Recognition of an AMP-binding enzyme C-terminal domain by an antibody Fv

The target is an AMP-binding enzyme C-terminal domain-containing protein from a Hydrogenedentes bacterium, possibly a single domain of it. All structures and binding effects described here are computed, and none has been measured.

Target sequence: MSYKVIEETLLKHPDVVEVCAIAVPKPSKEREAKAFVVLREGRKATAEELKEFLCSQVNGLSEKVEVQVIDELPKSSTGAVLRRELVKLC

Starting design: VH: EVHLVESGGGLVQPGRSLRLSCAASGFTFSKYYMHWVRQAPGKGLEWVSDIHPDGGYIGYADSVKGRFTVSRDNAKNSLYLQMNSLRGEDTAIYYCAKDIPDDEYGIYYGMDVWGQGTTVTVSS VL: DIQMTQSPILLSASVGDRVTITCRASQSVKIFVNWYQQRTNGSPRLLIYAASNLASGVPSRFSGSGSGTDFTLTINSLQPDDEADYYCQQTFSPHKWTFGAGTRLEIK

Here is the predicted structure of the unmutated complex.
């Protein structure tokens, strides 16, 4: 699973400002990764639309990726995204 | 070879302070969460504190909050535990532990390398 | 807080035996359970992480299973060096990681 490709691809979407992808706790053939997406203010892209966008850009990848829109990514005091805090939302 | 060495333990009176150090080698220290875990004589393991690779996200067990401060110096490959207002129940062996290797996108915790421990005794 | 209850507290077995140690969480921790070994006068050693993943350098006679609330550590073909205390730990709740009280494994 190429988590970097997931993040870079979703960042190309005009509504997307931040993305963080992680491995899921119980991976399956249908669910290996989850991408958490923060939208630009006032934008309304849905998780389903973002997954369709991912599918349109990279063959086969989106079938194993769950997408969730969230208000903000958890960060350390120095601005690093806290990937381990996102496990609660899986 | 990954190696962790704790130091700074000793005998202190209740209410006093002690600073523990952990020297790390054999891995890129700045990439890993680090932990303190203690074990009272004849008792089990108790997690005490952790700290994010960049030092900007820290956790404490309720039993030590407000009294203990964890910190790290990534330039010196060192982890620290400042222990203030020590109590008899803080008597334990204190272990430094490295979190497991995690890929950039993984979410697993685990303490895969432990030091030998340093003994803290808080007694009148 | 999430309590981790280990059983048995004391286990006595012979070289070559298959032994099982259990750990029950007071609420679901999904797969976020680790197992540690601590020999007399030694530091803890990670055996299993995320319920079933064998840590580096750990012999394959150790295995873990479970999800949700019930977890097991299995040691196949017990060896003399397996005499130790064993601890489970939940890592589901960051900064609230809880160990079980431990299981002492004695070799007859």
């Amino acid at each position: 699973m190429s988590y970097k490709v997931i993040e870079e691809t979703l960042l190309k979407h005009p509504d997307v400002v931040e993305v963080c992808a992680i491995a899921v706790p119980k991976p399956s053939k249908e669910r290996e990764a989850k991408a958490f997406v923060v939208l630009r203010e006032g934008r309304k892209a849905t998780a389903e639309e973002l997954k369709e966008f991912l599918c349109s850009q990279v063959n086969g990848l989106s079938e194993k990726v769950e997408v969730q829109v969230i208000d903000e990514l958890p960060k350390s005091s120095t601005g690093a995204v806290l990937r381990r805090e996102l496990v609660k939302l899986c | 070879e990954v190696h962790l060495v704790e130091s700074g333990g000793g005998l202190v009176q209740p209410g006093r302070s002690l600073r523990l150090s952990c020297a790390a080698s054999g891995f890129t220290f700045s990439k890993y969460y680090m932990h303190w875990v203690r074990q009272a004589p004849g008792k089990g393991l108790e997690w005490v504190s952790d700290i994010h690779p960049d030092g900007g996200y820290i956790g404490y067990a309720d039993s030590v909050k407000g009294r203990f401060t964890v910190s790290r110096d990534n330039a010196k490959n060192s982890l620290y535990l400042q222990m203030n207002s020590l109590r008899g129940e803080d008597t334990a062996i204190y272990y430094c532990a490295k979190d497991i290797p995690d890929d950039e996108y993984g979410i697993y915790y685990g303490m895969d390398v432990w030091g030998q421990g340093t003994t803290v005794t808080v007694s009148s | 807080d999430i309590q981790m209850t280990q059983s048995p507290i004391l286990l006595s077995a012979s070289v070559g035996d298959r032994v099982t140690i259990t750990c029950r969480a007071s609420q679901s921790v999904k797969i976020f359970v680790n197992w540690y070994q601590q020999r007399t006068n030694g530091s803890p050693r990670l055996l299993i992480y995320a319920a079933s993943n064998l840590a580096s350098g750990v012999p394959s006679r150790f295995s873990g299973s479970g999800s949700g609330t019930d977890f097991t550590l299995t040691i196949n073909s017990l060896q003399p060096d397996d005499e130790a205390d064993y601890y489970c730990q939940q890592t589901f709740s960051p900064h609230k990681w809880t160990f079980g009280a431990g299981t002492r494994l004695e070799i007859k």

Antibody residues carry the prefix H: (heavy chain) or L: (light chain), and target residues carry none. Numbering is sequential along each chain.

The starting design sits against the target helix bearing Arg83 to Lys88 and the loops nearby. Arg84 forms a salt bridge with H:Asp99, lies against H:Tyr33 and H:Tyr109, and hydrogen-bonds to the backbone of H:Tyr108. CDR-H2 meets the Ser76–Thr78 loop through H:Asp54 and H:Gly56, while H:His52 and H:Tyr57 cover Leu82. In CDR-H3, H:Tyr105 touches Tyr3 and Arg83, and H:Ile107 rests on a nonpolar patch of Ile22, Pro25 and Val87. The light chain shares that patch through L:Ile31 and L:Phe32, and reaches Glu85 and Lys88 through L:Pro94.

1. H:Gly56→Ser is predicted to be deleterious. The glycine in CDR-H2 makes a main-chain hydrogen bond with the backbone of Ser77. The variant has no reliable pose, so its contacts are unknown, but a side chain may disturb the loop shape that permits this close approach. The starting design remains the current lead.

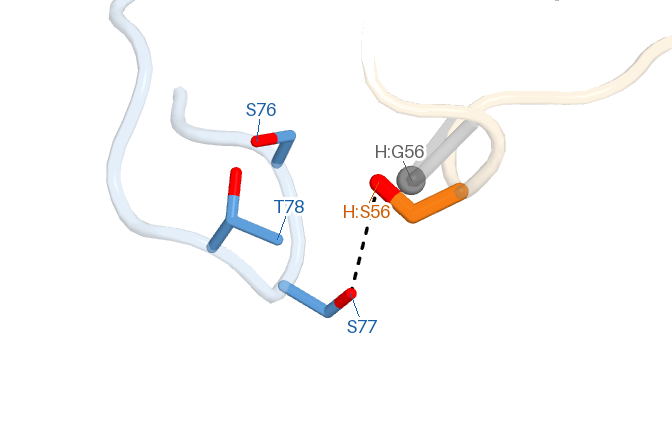
H:Gly56→Ser beside Ser76, Ser77 and Thr78, with the old residue in gray, the new one in orange and target residues in blue. Throughout, dashed lines are the polar contacts of just the one model drawn; the description keeps to bonds found in a majority of the models.

2. H:Tyr57→Lys + H:Tyr105→Phe is computed to be unfavorable. H:Tyr57 lies across Leu82 and Glu85 and hydrogen-bonds to the latter, while H:Tyr105 meets Tyr3 and Arg83. Lysine could in principle pair with Glu85 but lacks the flat ring, and phenylalanine lacks the hydroxyl. The variant cannot be placed with confidence, neither mutation can be singled out, and both are dropped.

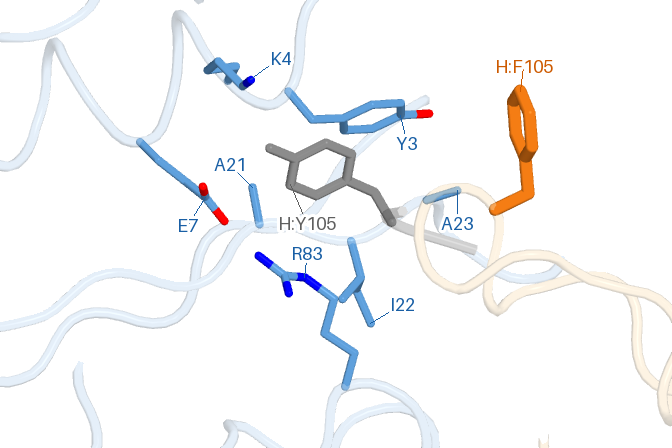
H:Tyr105→Phe near Tyr3, Glu7 and Arg83, with the variant laid onto the earlier design's pose.

3. L:Lys30→Asn is predicted to be beneficial. The CDR-L1 lysine hydrogen-bonds to the backbone of the terminal Cys90, whereas asparagine settles against Pro25. A shorter, uncharged side chain may better suit the edge of the nonpolar patch, which is bordered by the positive Lys26. This variant becomes the current lead.

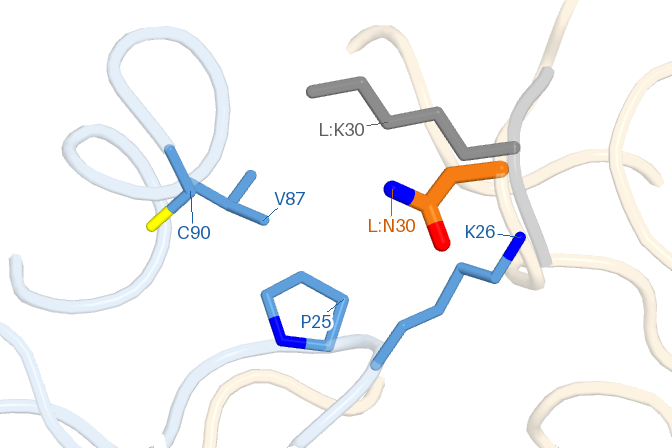
L:Lys30→Asn with Pro25, Lys26, Val87 and Cys90.

4. For H:Tyr57→Leu, the computed effect is unfavorable. Leucine preserves the contact with Leu82 but neither touches Glu85 nor hydrogen-bonds to it. A main-chain bond that the current lead makes between H:Tyr105 and Ala23 also disappears. Nonpolar bulk alone seems insufficient where the target presents a leucine beside a carboxylate, and tyrosine is retained.

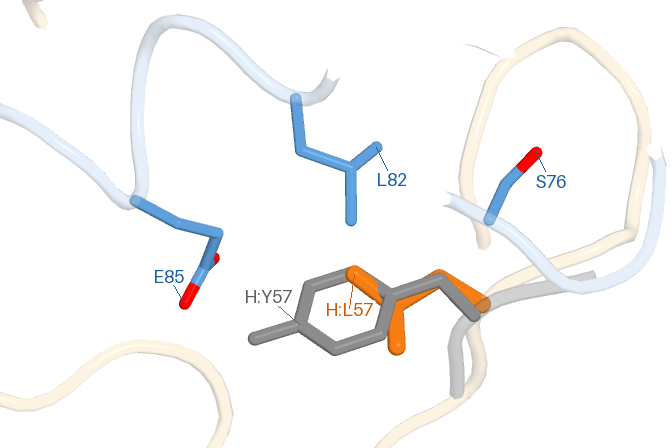
H:Tyr57→Leu with Ser76, Leu82 and Glu85.

5. H:Tyr109→Pro is computed to be favorable. Both residues lie against Arg84, and the neighboring H:Tyr108 loses its backbone hydrogen bond to that arginine, so the contacts do not explain the gain. Proline restricts the main chain and might steady CDR-H3 in a suitable shape. The mutation is carried forward.

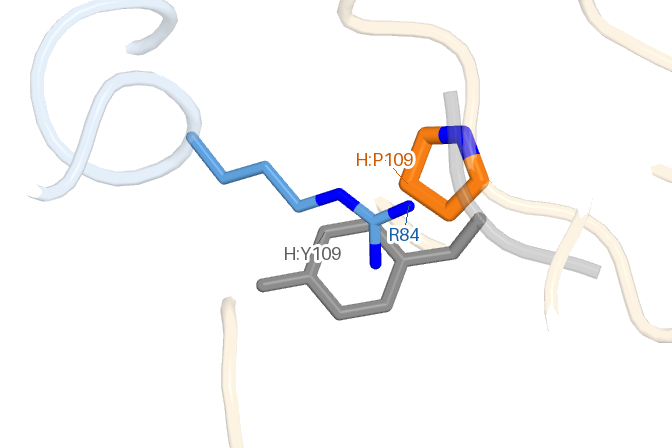
H:Tyr109→Pro next to Arg84.

6. H:Tyr33→Lys + H:Tyr105→Phe is predicted to be strongly deleterious. In the current lead, H:Tyr33 of CDR-H1 flanks Arg84, while H:Tyr105 lies along Tyr3, Lys4 and Glu7, hydrogen-bonding to Glu7 and the Lys4 backbone. No dependable pose emerges for the variant. Lysine could bring a repelling charge toward Arg84, and phenylalanine cannot make side-chain hydrogen bonds, but their shares of the loss are unknown. Neither is kept.

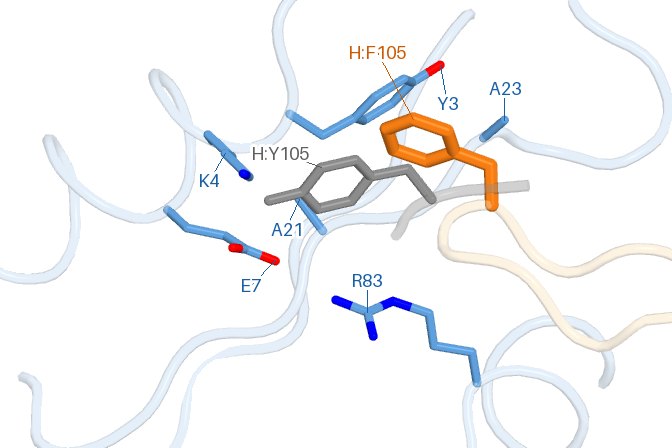
H:Tyr105→Phe with Tyr3, Lys4, Glu7 and Ala23.

7. H:Ile107→Tyr + H:Pro109→Arg is computed to be highly unfavorable. Isoleucine fits among Ile22, Pro25, Arg83 and Val87, whereas the larger tyrosine meets Ala23 instead. The new arginine puts positive charge close to Arg84, and the backbone of H:Glu104 loses its bond to Arg83, although L:Trp97 gains contact with Arg84. Poorer fit and repulsion may both contribute, and the current lead stands.

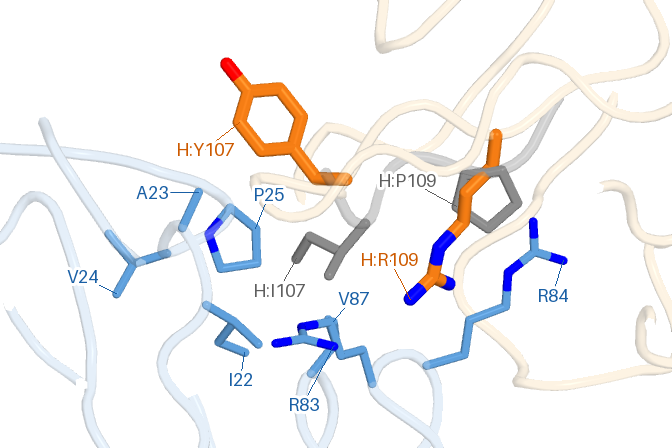
H:Ile107→Tyr + H:Pro109→Arg among Ile22, Ala23, Pro25, Arg83, Arg84 and Val87.

8. With H:Asp54→Ser + H:Pro109→Glu, the predicted effect is deleterious. Serine keeps the aspartate's hydrogen bonds to Ser76 and Thr78, and glutamate adds salt bridges to Arg84 and Lys88. H:Tyr108 regains its backbone bond to Arg84, L:Phe32 reaches Lys88, and H:Ile107 trades Pro25 for Arg84. These contacts do not account for the result, which might reflect lost proline rigidity or the missing charge at H:54. The pair is discarded.

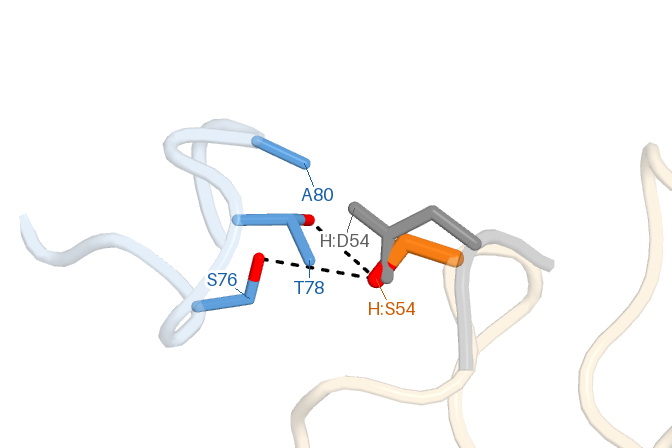
H:Asp54→Ser with Ser76, Thr78 and Ala80.

9. H:Gly56→Pro is predicted to be strongly deleterious. Glycine engages Ser77 through its backbone, and proline both removes the amide hydrogen and restricts the main-chain angles. The variant's placement is uncertain, but the result agrees with the serine variant in suggesting that this turn depends on glycine's small size or flexibility. Glycine stays.

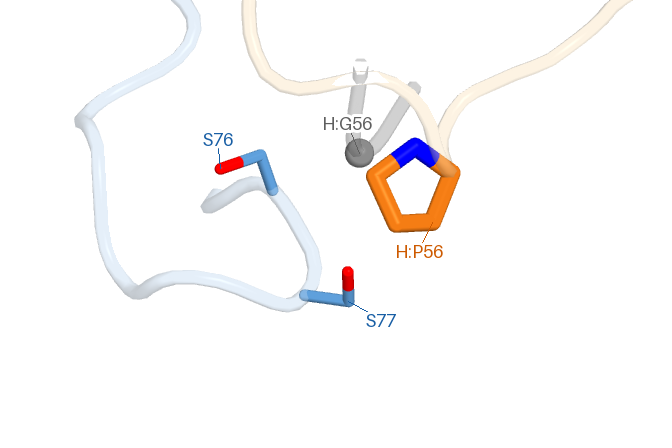
H:Gly56→Pro beside Ser76 and Ser77.

10. H:Asp99→Thr + H:Pro109→Gly is computed to be very unfavorable. Both original residues engage Arg84, the aspartate by a salt bridge and the proline by close packing. Threonine cannot supply the charge, and glycine removes the ring and probably loosens CDR-H3. Weaker recognition of Arg84 is the expected consequence, though there is no trustworthy pose to confirm it. The current lead is unchanged.

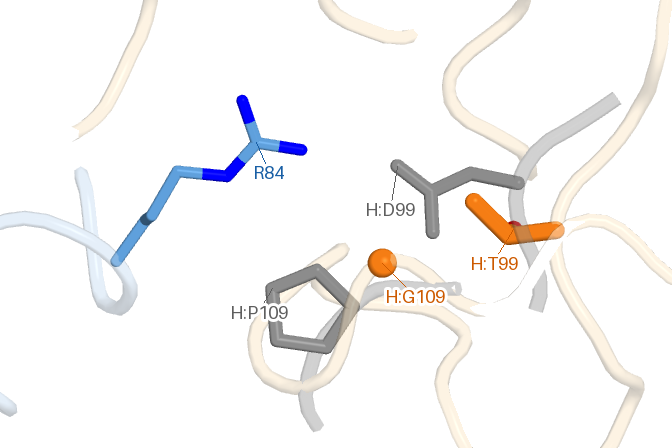
H:Asp99→Thr + H:Pro109→Gly around Arg84.

11. L:Pro94→Lys is predicted to be neutral. The CDR-L3 proline rests against Glu85 and Lys88, which lysine only grazes. The backbones of L:Phe92 and L:Ser93 gain hydrogen bonds to Lys88, while H:Ile107 loses Ile22 and Pro25. Gains and losses may roughly cancel, and the variant does not replace the current lead.

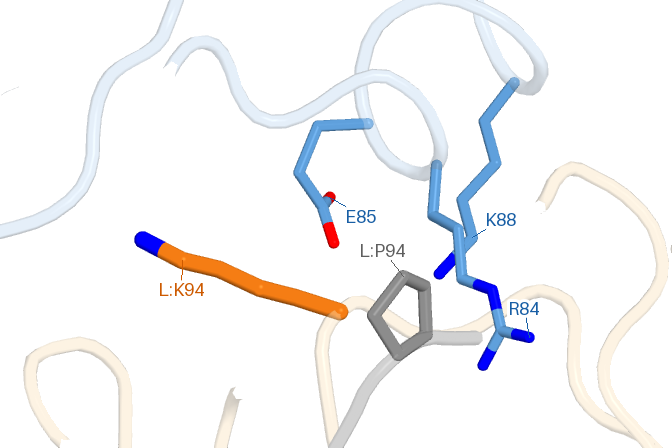
L:Pro94→Lys with Arg84, Glu85 and Lys88.

12. H:Gly56→Asp + H:Glu104→Asp has an unfavorable computed effect. H:Asp56 hydrogen-bonds to Ser77 through its side chain, replacing the bonds made by glycine's backbone. At H:104, the backbone bond to Arg83 gives way to a marginal contact, and L:Pro94 also parts from Glu85. The result fits a preference for glycine at H:56, although either mutation could be responsible. Both are left behind.

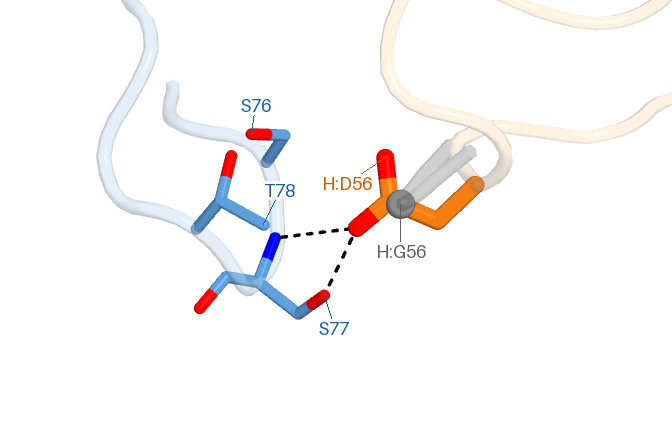
H:Gly56→Asp with Ser76, Ser77 and Thr78.

13. H:Asp102→Glu + H:Gly106→Gln is predicted to be beneficial. Neither original CDR-H3 residue touches the target consistently. Now the backbone of H:Glu102 hydrogen-bonds to Arg83, and H:Gln106 lies against the strand residue Ala23. H:Ile107 and L:Pro94 gain contact with Arg84, while H:His52 loses Leu82, H:Tyr105 loses Lys4 and H:Ile107 loses Pro25. Engaging idle loop positions may outweigh those losses, and the mutations enter the current lead together.

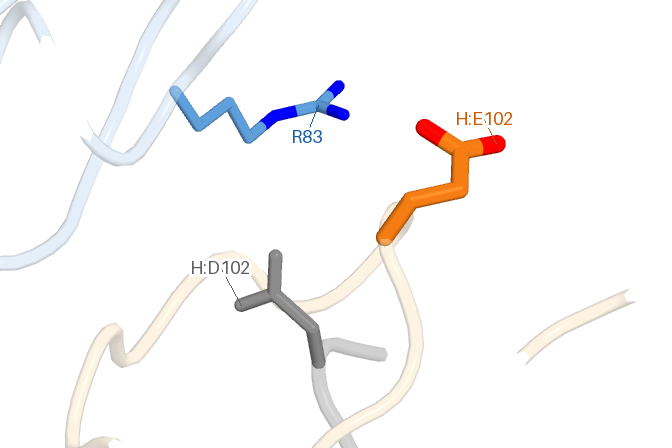
H:Asp102→Glu near Arg83, with the old binder laid onto the new pose.

14. H:Asp54→Glu + H:Glu102→Asp is computed to be unfavorable. Both mutations conserve charge and alter reach. The longer H:Glu54 keeps a hydrogen bond to Thr78 but loses its packing there and the bond to Ser76. The shorter H:Asp102 exchanges the backbone bond to Arg83 for a salt bridge with Arg84. Side-chain length appears to matter at one or both sites, and the current lead is retained.

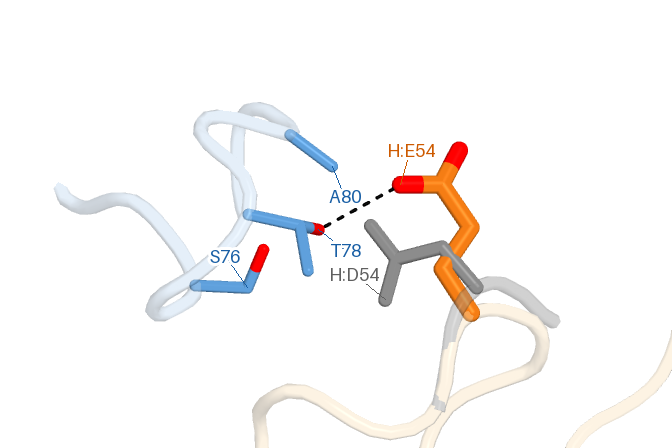
H:Asp54→Glu with Ser76, Thr78 and Ala80.

15. H:Tyr105→Pro + L:Pro94→Lys is predicted to be beneficial. H:Pro105 gives up Glu7 but keeps the Tyr3 contact and the main-chain bond with Ala23. L:Lys94 replaces proline's packing against Arg84 and Lys88 with a backbone hydrogen bond to Arg84. Elsewhere, H:Asp50 gains a salt bridge to Arg84, H:His52 returns to Leu82, and H:Glu102 bonds to the Arg83 backbone. H:Ile107 and H:Pro109 leave Arg84, and L:Ser67 loses its bond to Lys26. Proline may stiffen CDR-H3 usefully, but the lysine was neutral in a different background, so credit stays with the pair. Both are adopted.

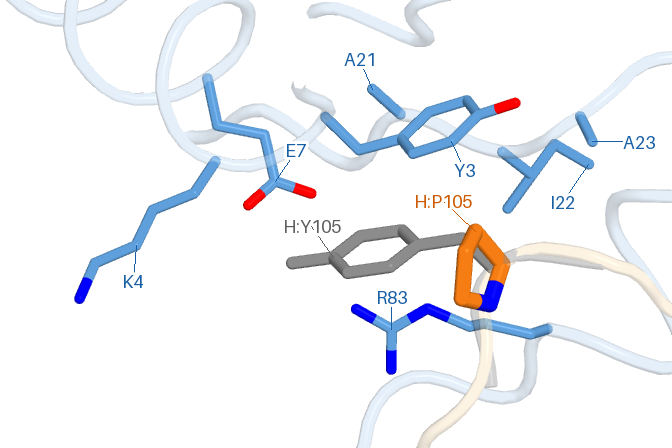
H:Tyr105→Pro with Tyr3, Glu7, Ala23 and Arg83.

Variant 15 is the best design overall. Its interface is modelled with confidence, and it is predicted to be far more favorable than the start. It carries H:Asp102→Glu + H:Tyr105→Pro + H:Gly106→Gln + H:Tyr109→Pro + L:Lys30→Asn + L:Pro94→Lys.

Final design: VH: EVHLVESGGGLVQPGRSLRLSCAASGFTFSKYYMHWVRQAPGKGLEWVSDIHPDGGYIGYADSVKGRFTVSRDNAKNSLYLQMNSLRGEDTAIYYCAKDIPEDEPQIYPGMDVWGQGTTVTVSS VL: DIQMTQSPILLSASVGDRVTITCRASQSVNIFVNWYQQRTNGSPRLLIYAASNLASGVPSRFSGSGSGTDFTLTINSLQPDDEADYYCQQTFSKHKWTFGAGTRLEIK

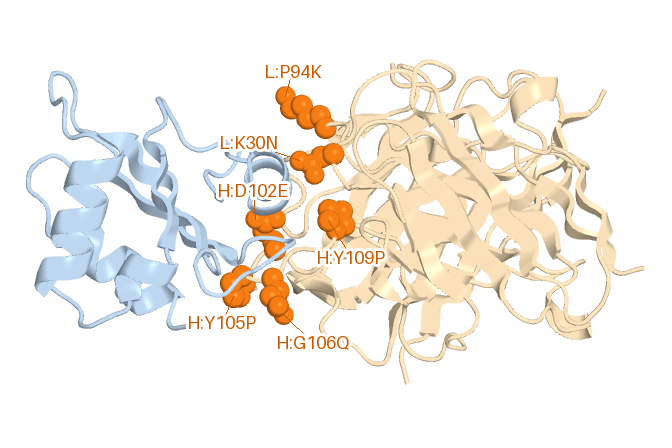
The whole final complex, with the target in pale blue, the binder in pale orange and side chains that differ from the start as orange spheres.

The predictions favor a binder that surrounds Arg84 with carboxylates at H:50 and H:99 and with aromatic or aliphatic surfaces from H:Tyr33, H:Ile100 and L:Trp97. Along the Ser76–Thr78 loop they favor a short acid at H:54 and glycine at H:56, with tyrosine at H:57 serving both Leu82 and Glu85. The nonpolar patch suits a branched aliphatic residue at H:107, supported by H:Tyr108, L:Ile31 and L:Phe32, while the CDR-L3 backbone hydrogen-bonds to Arg84 and Lys88.

In CDR-H3, the favored combination has glutamate at H:102 against Arg83, glutamine at H:106 against Ala23, and prolines at H:105 and H:109. Of these, only H:Pro109 is isolated by a single mutation. Like the favored L:Asn30, it makes no steady contact in the final complex, so its role may be indirect.

The predictions disfavor a side chain at H:56 and leucine at H:57. On the less certain evidence of paired mutations, they also disfavor positive charge at H:33 or H:109, a bulky ring at H:107, and replacement of the aspartates at H:54 or H:99. An added salt bridge to Arg84 is not enough in itself to make a variant favorable.